# Substitutions in a nanobody against CheW

The target is chemotaxis protein CheW from Bacteria candidate phyla.

Target sequence: MCGRSGLKMANRQIIVFFLENKRYGVEIENVNDIYEKMESVRVPNTDEFIDGIINLRGDVVTLINLKKRLKVDRVKEEENIIICEMNKDKFGLTVDGIDGIIRLEKNENETPTDSGFIKGFIEKDGKQIIIIDLKKILTKN

Starting nanobody, numbered sequentially: QVQLVESGGGLVQVGGSLRLSCVVSGSTSPGVLMGWYRQAPGKRREMVADILSSGLTDYAGSVKGRFTISRDNAKKTSYLQMNNVKPEDTGVYYCRLYFGGSYWGQGTQVTVSS

Computed backbone of the complex, before any changes:
């Protein structure tokens, strides 16, 4: 059983990754694992932003090409897959590369936005990080 | 059912070295993040080092260049190599696994003596 008396949880940890030359982020609580790019099996009659499926330890996981989903130009090769889970739905995000983790205080605010797939921006060390709304990534417009 | 067991703590002289290990049991995955935190008496728990499943690492400024975190995903184990230890490194060291939530070990005492 987890949890110990007196322990303090990190307020927010964001996995930071690249799509082309821009930094994006997702909350670590929605991330199960990170892999190098692997071969996927294409599924006919799926949306154009679906790269295919992979088998992860017996689980069939759908890969969403995040640049295609966000309609970002695709010049650089996607080199990593971020495995995410929300409410029992496991899926993968194909991204260009992993930049690392940033840690934020709980009361550190992001600048919110009403733009489609983006829920806000965080500025740290002179770099802007675009925070992705994973719920909207999964849902159709 | 997920359990984290730290080992390797103890007494170490200033300037010496110590290696901590954390073995994860009860999980089907080695997790996206393994880490080490520490807590000295009267102080809040602080991050020491993190390592992603990709191998990317991050360190507290106070330990950069002296401590090295590593992980063996097949053995579901993380390691903290502590070199050139200082009195301020004294405390209880906790390992952390992040996989759908945070899991913590019970802690292992490290005491740096002069």
């Amino acid at each position: 059983m987890c949890g110990r008396s007196g322990l303090k949880m990190a307020n927010r940890q964001i996995i930071v990754f690249f799509l082309e030359n821009k930094r994006y982020g997702v909350e670590i609580e929605n991330v199960n694992d990170i892999y190098e790019k692997m071969e996927s099996v294409r599924v006919p009659n799926t949306d154009e932003f679906i790269d295919g499926i992979i088998n992860l330890r017996g689980d069939v996981v759908t890969l969403i090409n995040l640049k295609k989903r966000l309609k970002v130009d695709r010049v650089k090769e996607e080199e990593n897959i971020i495995i995410c889970e929300m409410n029992k739905d496991k899926f993968g995000l194909t991204v260009d590369g992993i930049d690392g983790i940033i840690r934020l205080e709980k009361n550190e605010n992001e600048t919110p936005t009403d733009s489609g797939f983006i829920k806000g921006f965080i500025e740290k060390d002179g770099k802007q990080i675009i925070i992705i709304d994973l719920k909207k990534i999964l849902t159709k417009n | 059912q997920v359990q984290l067991v730290e080992s390797g703590g103890g007494l170490v002289q200033v300037g010496g070295s110590l290696r901590l290990s954390c073995v994860v049991s009860g999980s089907t995955s080695p997790g996206v993040l393994m880490g080490w935190y520490r807590q000295a008496p009267g102080k809040r728990r602080e991050m020491v080092a993190d390592i992603l499943s990709s191998g990317l690492t991050d360190y507290a400024g106070s330990v950069k260049g002296r401590f090295t975190i590593s992980r063996d995903n097949a053995k579901k184990t993380s390691y903290l190599q502590m070199n050139n230890v200082k009195p301020e490194d004294t405390g209880v060291y906790y390992c952390r696994l992040y996989f759908g939530g945070s899991y913590w070990g019970q802690g292992t005492q490290v005491t740096v003596s002069s």

All structures and binding effects described here were predicted by computation, not measured.

## 1. L52F

L52F in CDR2 gave a predicted loss against the starting design, which remained the reference. The leucine had rested against target I101, whereas the mutant could not be placed reliably. The rigid aromatic ring may fit poorly there.

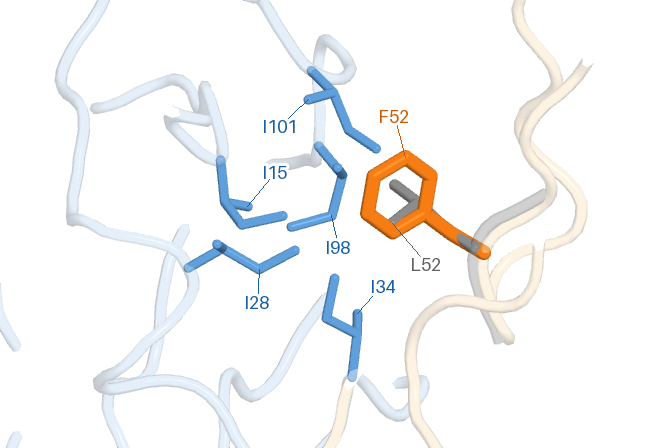
L52F laid onto the earlier pose near target I15, I28, I34, I98 and I101, with the old side chain gray, the new one orange and the target blue. Only one of the repeated predictions is pictured each time, with dashes for its possible hydrogen bonds; only those that persist from model to model count as bonds in the text.

## 2. S54V

Predicted affinity increased greatly with S54V in CDR2. Serine had only grazed target I34, but valine packed against it, probably burying more of that hydrophobic surface. Framework W104 lost its contact with target L7. This mutant became the reference.

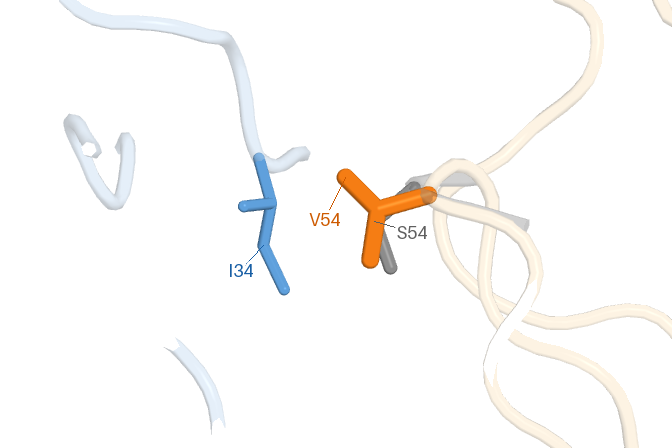
S54V beside target I34.

## 3. D58V

D58V in CDR2 came out behind in the prediction. Aspartate had formed a salt bridge with target R103, while valine merely brushed target I101. So little hydrophobic contact apparently could not replace the charge pair.

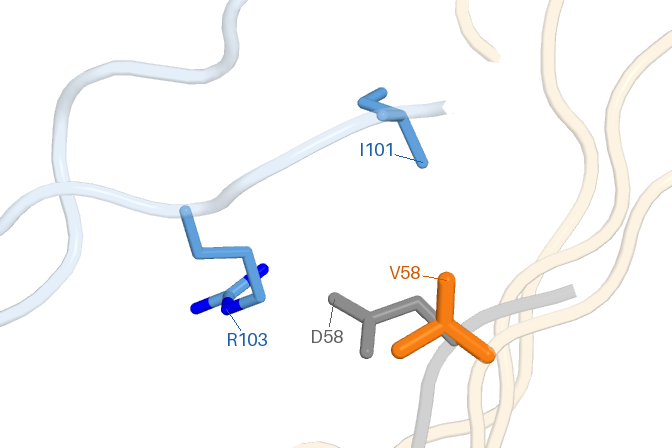
D58V with target I101 and R103.

## 4. S53D

With S53D in CDR2, predicted affinity decreased. Serine had hydrogen-bonded to target D33. Aspartate packed against target I34 and hydrogen-bonded to its backbone, but also put a negative charge beside D33. Repulsion plausibly outweighed the new contacts.

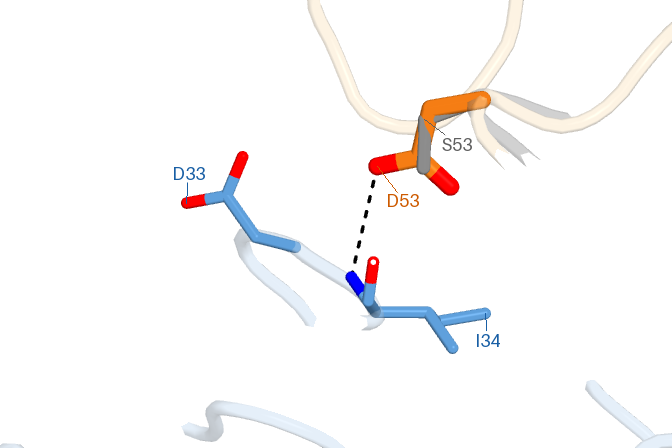
S53D with target D33 and I34.

## 5. V32H

V32H in CDR1 produced a large predicted loss. Valine had nestled against target I28, D33 and I34, and the histidine mutant had no dependable pose. A larger, polar ring probably did not suit this close, partly hydrophobic site.

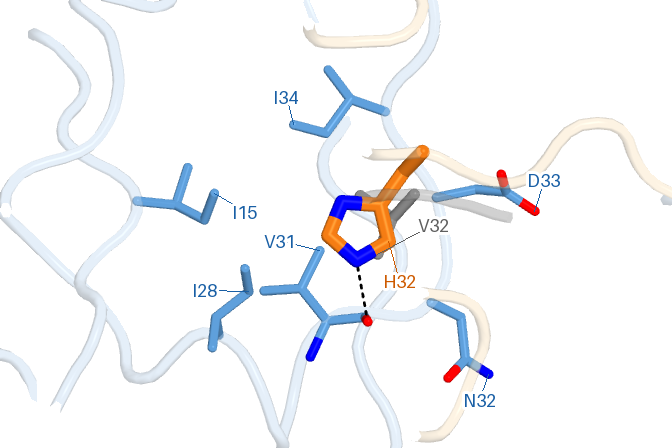
V32H among target I15, I28, V31, N32, D33 and I34.

## 6. Y98L

The CDR3 mutant Y98L fell behind the reference in the prediction. Tyrosine had lain against target I28 and E29 and hydrogen-bonded to the E29 backbone. Leucine kept only the I28 contact. CDR1 gained contacts, but the result suggested that position 98 benefited from longer reach and a polar tip.

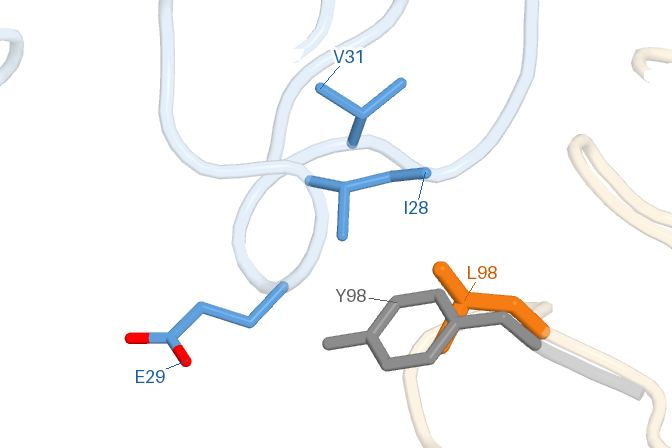
Y98L with target I28, E29 and V31.

## 7. L33K

L33K in CDR1 lowered predicted affinity. Lysine kept leucine's packing against target I28 and I101 and added a hydrogen bond to target Q13, but brought its positive charge near target R103. The pose shifted, and binder R96 lost its own bond to Q13. Charge repulsion may have contributed.

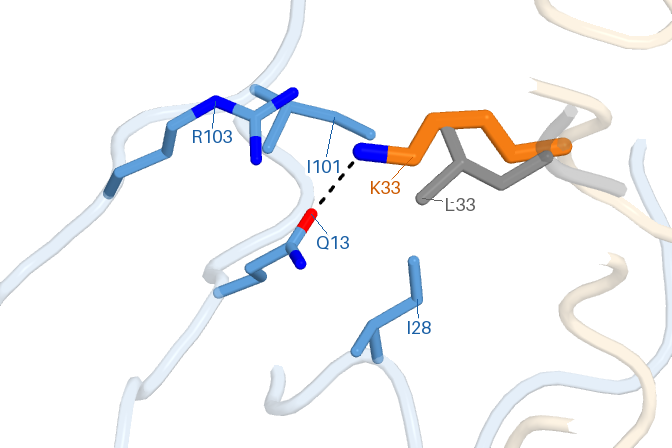
L33K with target Q13, I28, I101 and R103.

## 8. G31R

A predicted loss followed G31R in CDR1. Glycine had hardly met target D33, and arginine only skimmed target N32 and D33, forming no salt bridge. The direct contacts did not explain the loss, though the loop may have needed glycine's flexibility.

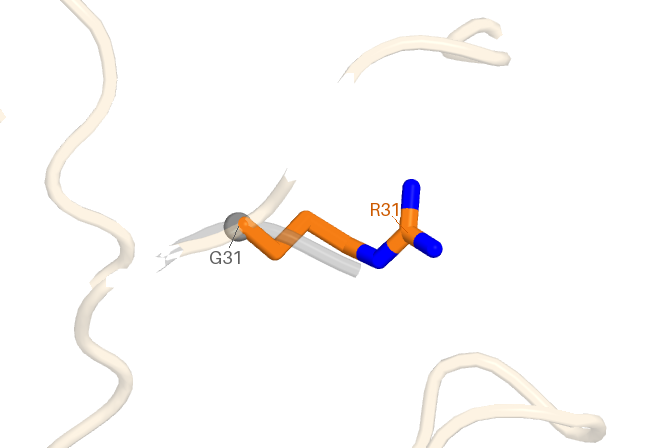
G31R, with no target residue near enough to be drawn.

## 9. S53K

S53K left predicted affinity essentially unchanged, and the reference kept its serine. Lysine replaced the hydrogen bond to target D33 with a salt bridge and also bonded to the target's I34 backbone. Meanwhile binder V54 moved from target I34 to I98, so gains and losses may have cancelled.

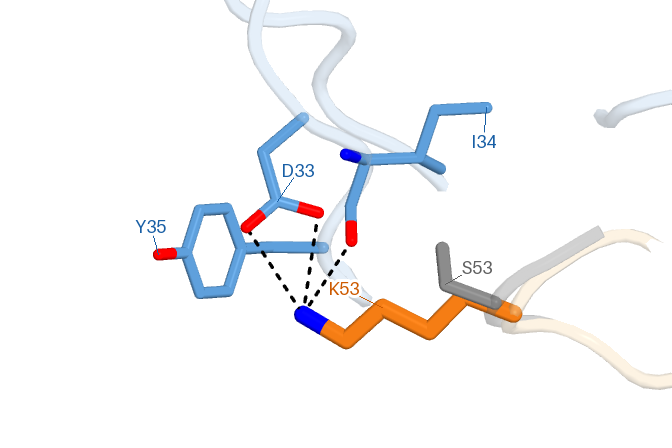
S53K with target D33, I34 and Y35.

## 10. S53A

S53A came out behind in the prediction. Alanine could not make serine's hydrogen bond to target D33 and had only marginal contact with target I34. Together with the aspartate and lysine mutants, this suggested that position 53 preferred a hydrogen-bond donor facing D33.

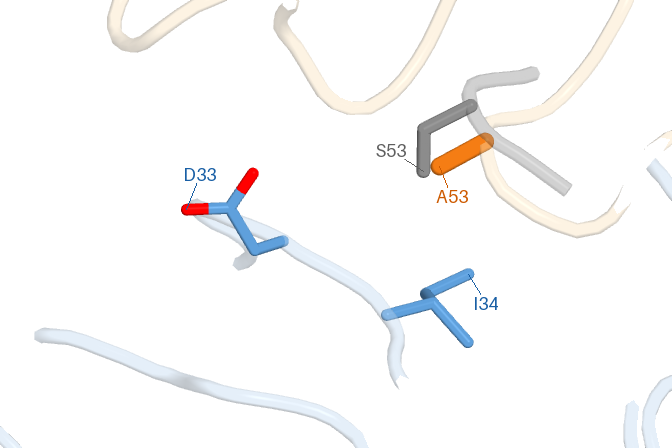
S53A with target D33 and I34.

## 11. G31L

Predicted affinity decreased sharply with G31L. Glycine had sat at the fringe of target D33, and no convincing pose emerged with leucine. Since arginine had also lost ground, the problem may have been adding a bulky side chain to this part of CDR1, whatever its charge.

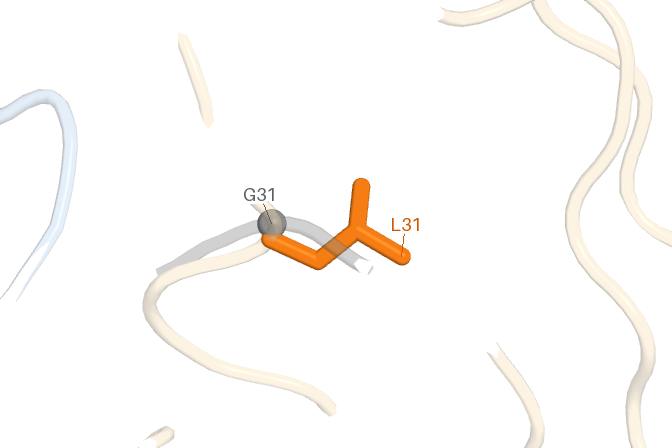
G31L, with no target residue within drawing distance.

## 12. Y98K

Y98K gave a predicted gain and became the reference. Lysine preserved tyrosine's packing against target I28 and E29, and traded the hydrogen bond to the E29 backbone for bonds to the backbones of target I28 and V31. Its long chain and amino tip plausibly supplied the reach and polarity that leucine lacked. Binder V32 also gained a backbone hydrogen bond with target N32, although that had appeared with Y98L too.

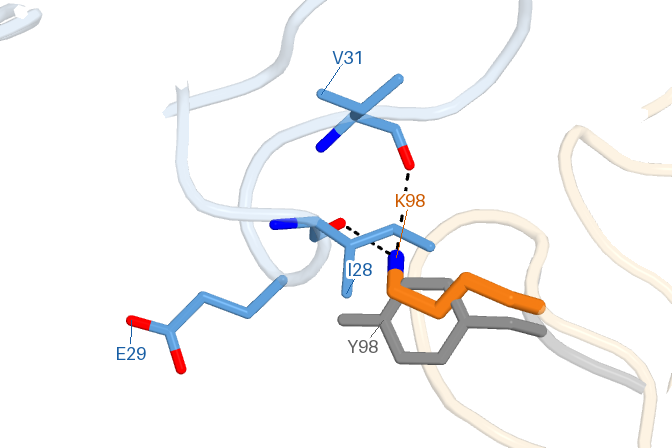
Y98K with target I28, E29 and V31.

## 13. L33I

With L33I, the prediction showed a loss. Leucine now touched only target I28, while isoleucine reached I101 as well. However, neighbouring binder V32 lost its packing on I28 and its backbone bond with target N32. Branching close to the backbone may have disturbed the loop.

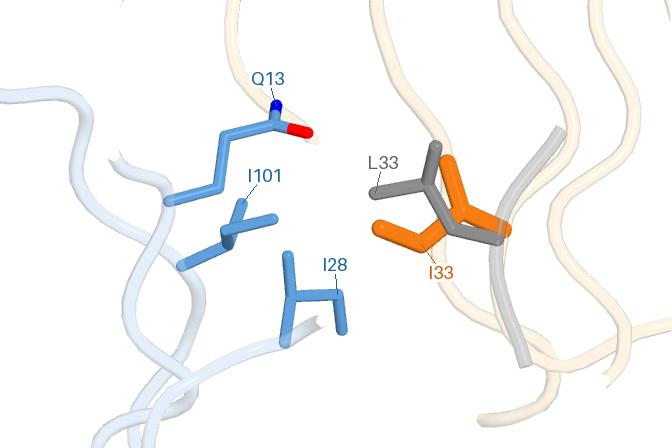
L33I with target Q13, I28 and I101.

## 14. S29Y

S29Y in CDR1 finished about level in the prediction and was not carried forward. Serine's hydrogen bond to target D33 gave way to packing against target D33 and R57, plus hydrogen bonds to target D59 and the target's L56 backbone. The contacts did not reveal why this broader footprint brought no benefit.

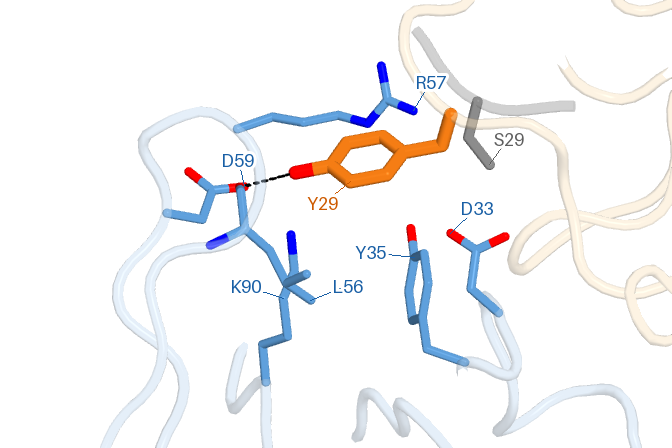
S29Y with target D33, Y35, L56, R57, D59 and K90.

## 15. F99G

F99G in CDR3 came out ahead in the prediction and became the reference. Phenylalanine had leaned on target N32 and D33, whereas glycine scarcely touched target V31 and N32. The backbone of binder G31 gained a hydrogen bond to D33, and binder L52 reached target I15. Removing the ring may have let the loops settle better, though both contacts had also appeared with S29Y without a gain.

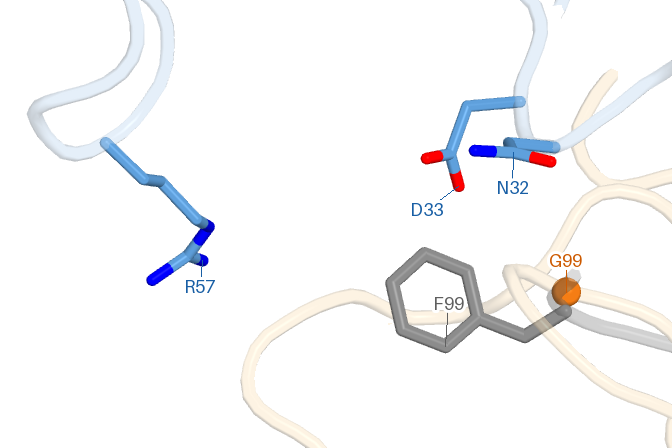
F99G with target N32, D33 and R57.

## 16. G31H

G31H caused a steep decrease in predicted affinity. Glycine's backbone bond to target D33 disappeared, and histidine only grazed target N32 and D33. Binder V54 and L56 also lost packing on target I98 and D99, respectively. Like arginine and leucine, histidine seemed too bulky or restrictive here.

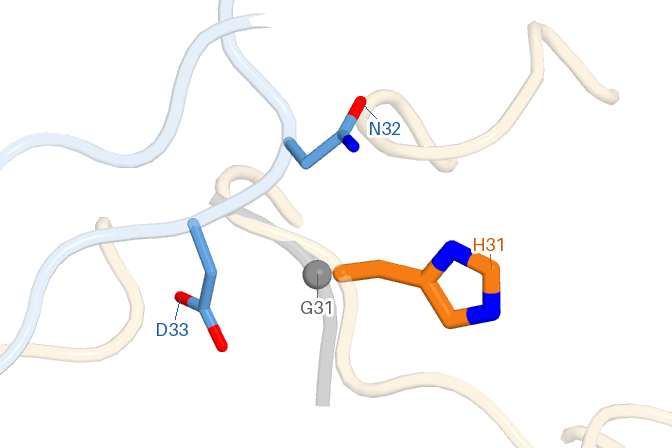
G31H with target N32 and D33.

## 17. R96Y

Predicted affinity decreased with R96Y in CDR3. Arginine had hydrogen-bonded to target Q13, which tyrosine hardly reached. Binder D50 lost its bond to Q13 too, and framework M47 came away from target R103. Arginine therefore seemed to support a small polar network around Q13.

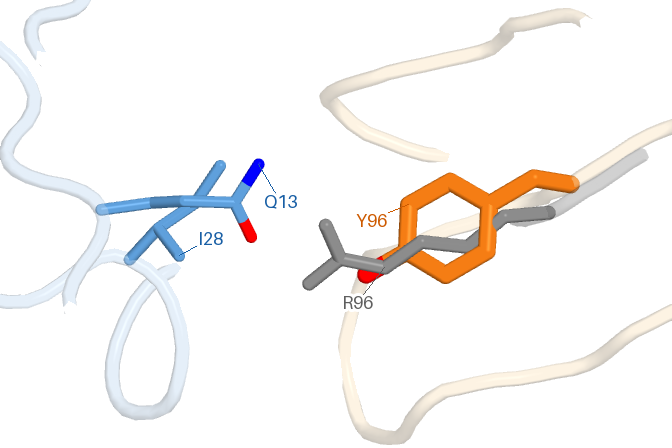
R96Y with target Q13 and I28.

## 18. G99R

G99R fell far behind in the prediction. Glycine had made faint contact with target V31 and N32, and arginine only brushed N32. These contacts did not explain so large a loss, but the earlier gain on removing phenylalanine also pointed to a preference for small size or backbone flexibility.

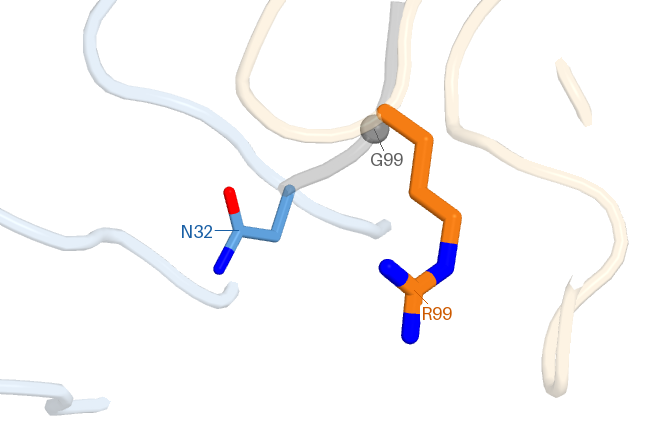
G99R beside target N32.

## The final design and what CheW favors

The best design was S54V+Y98K+F99G, which came out far ahead of the start in the prediction and had a confidently modelled interface.

Final nanobody: QVQLVESGGGLVQVGGSLRLSCVVSGSTSPGVLMGWYRQAPGKRREMVADILSVGLTDYAGSVKGRFTISRDNAKKTSYLQMNNVKPEDTGVYYCRLKGGGSYWGQGTQVTVSS

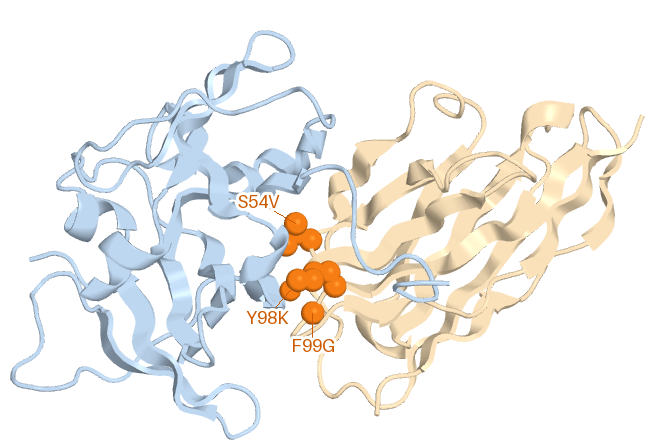
The final complex, with the target pale blue, the binder pale orange and the side chains changed from the start as orange spheres.

The predictions favored aliphatic side chains over the target's isoleucines. Binder V32 lay against target I28 and V31 through I34, binder L33 against I28, binder L52 against I15 and I101, and binder V54 against I34 and I98. Shape appeared to matter, since even L33I gave a predicted loss.

Around this core, the predictions favored long hydrogen-bond donors: binder K98 for the target backbone near V31, and binder R96 for target Q13. They also preferred a donor at binder position 53 and aspartate over valine at 58, although neither position was among the final model's main contacts. Glycine was the best residue tried at binder positions 31 and 99.

The features to avoid, according to the predictions, were bulky side chains at those two glycines, rings at binder positions 32 and 52, negative charge beside target D33, and positive charge at binder position 33 near target R103.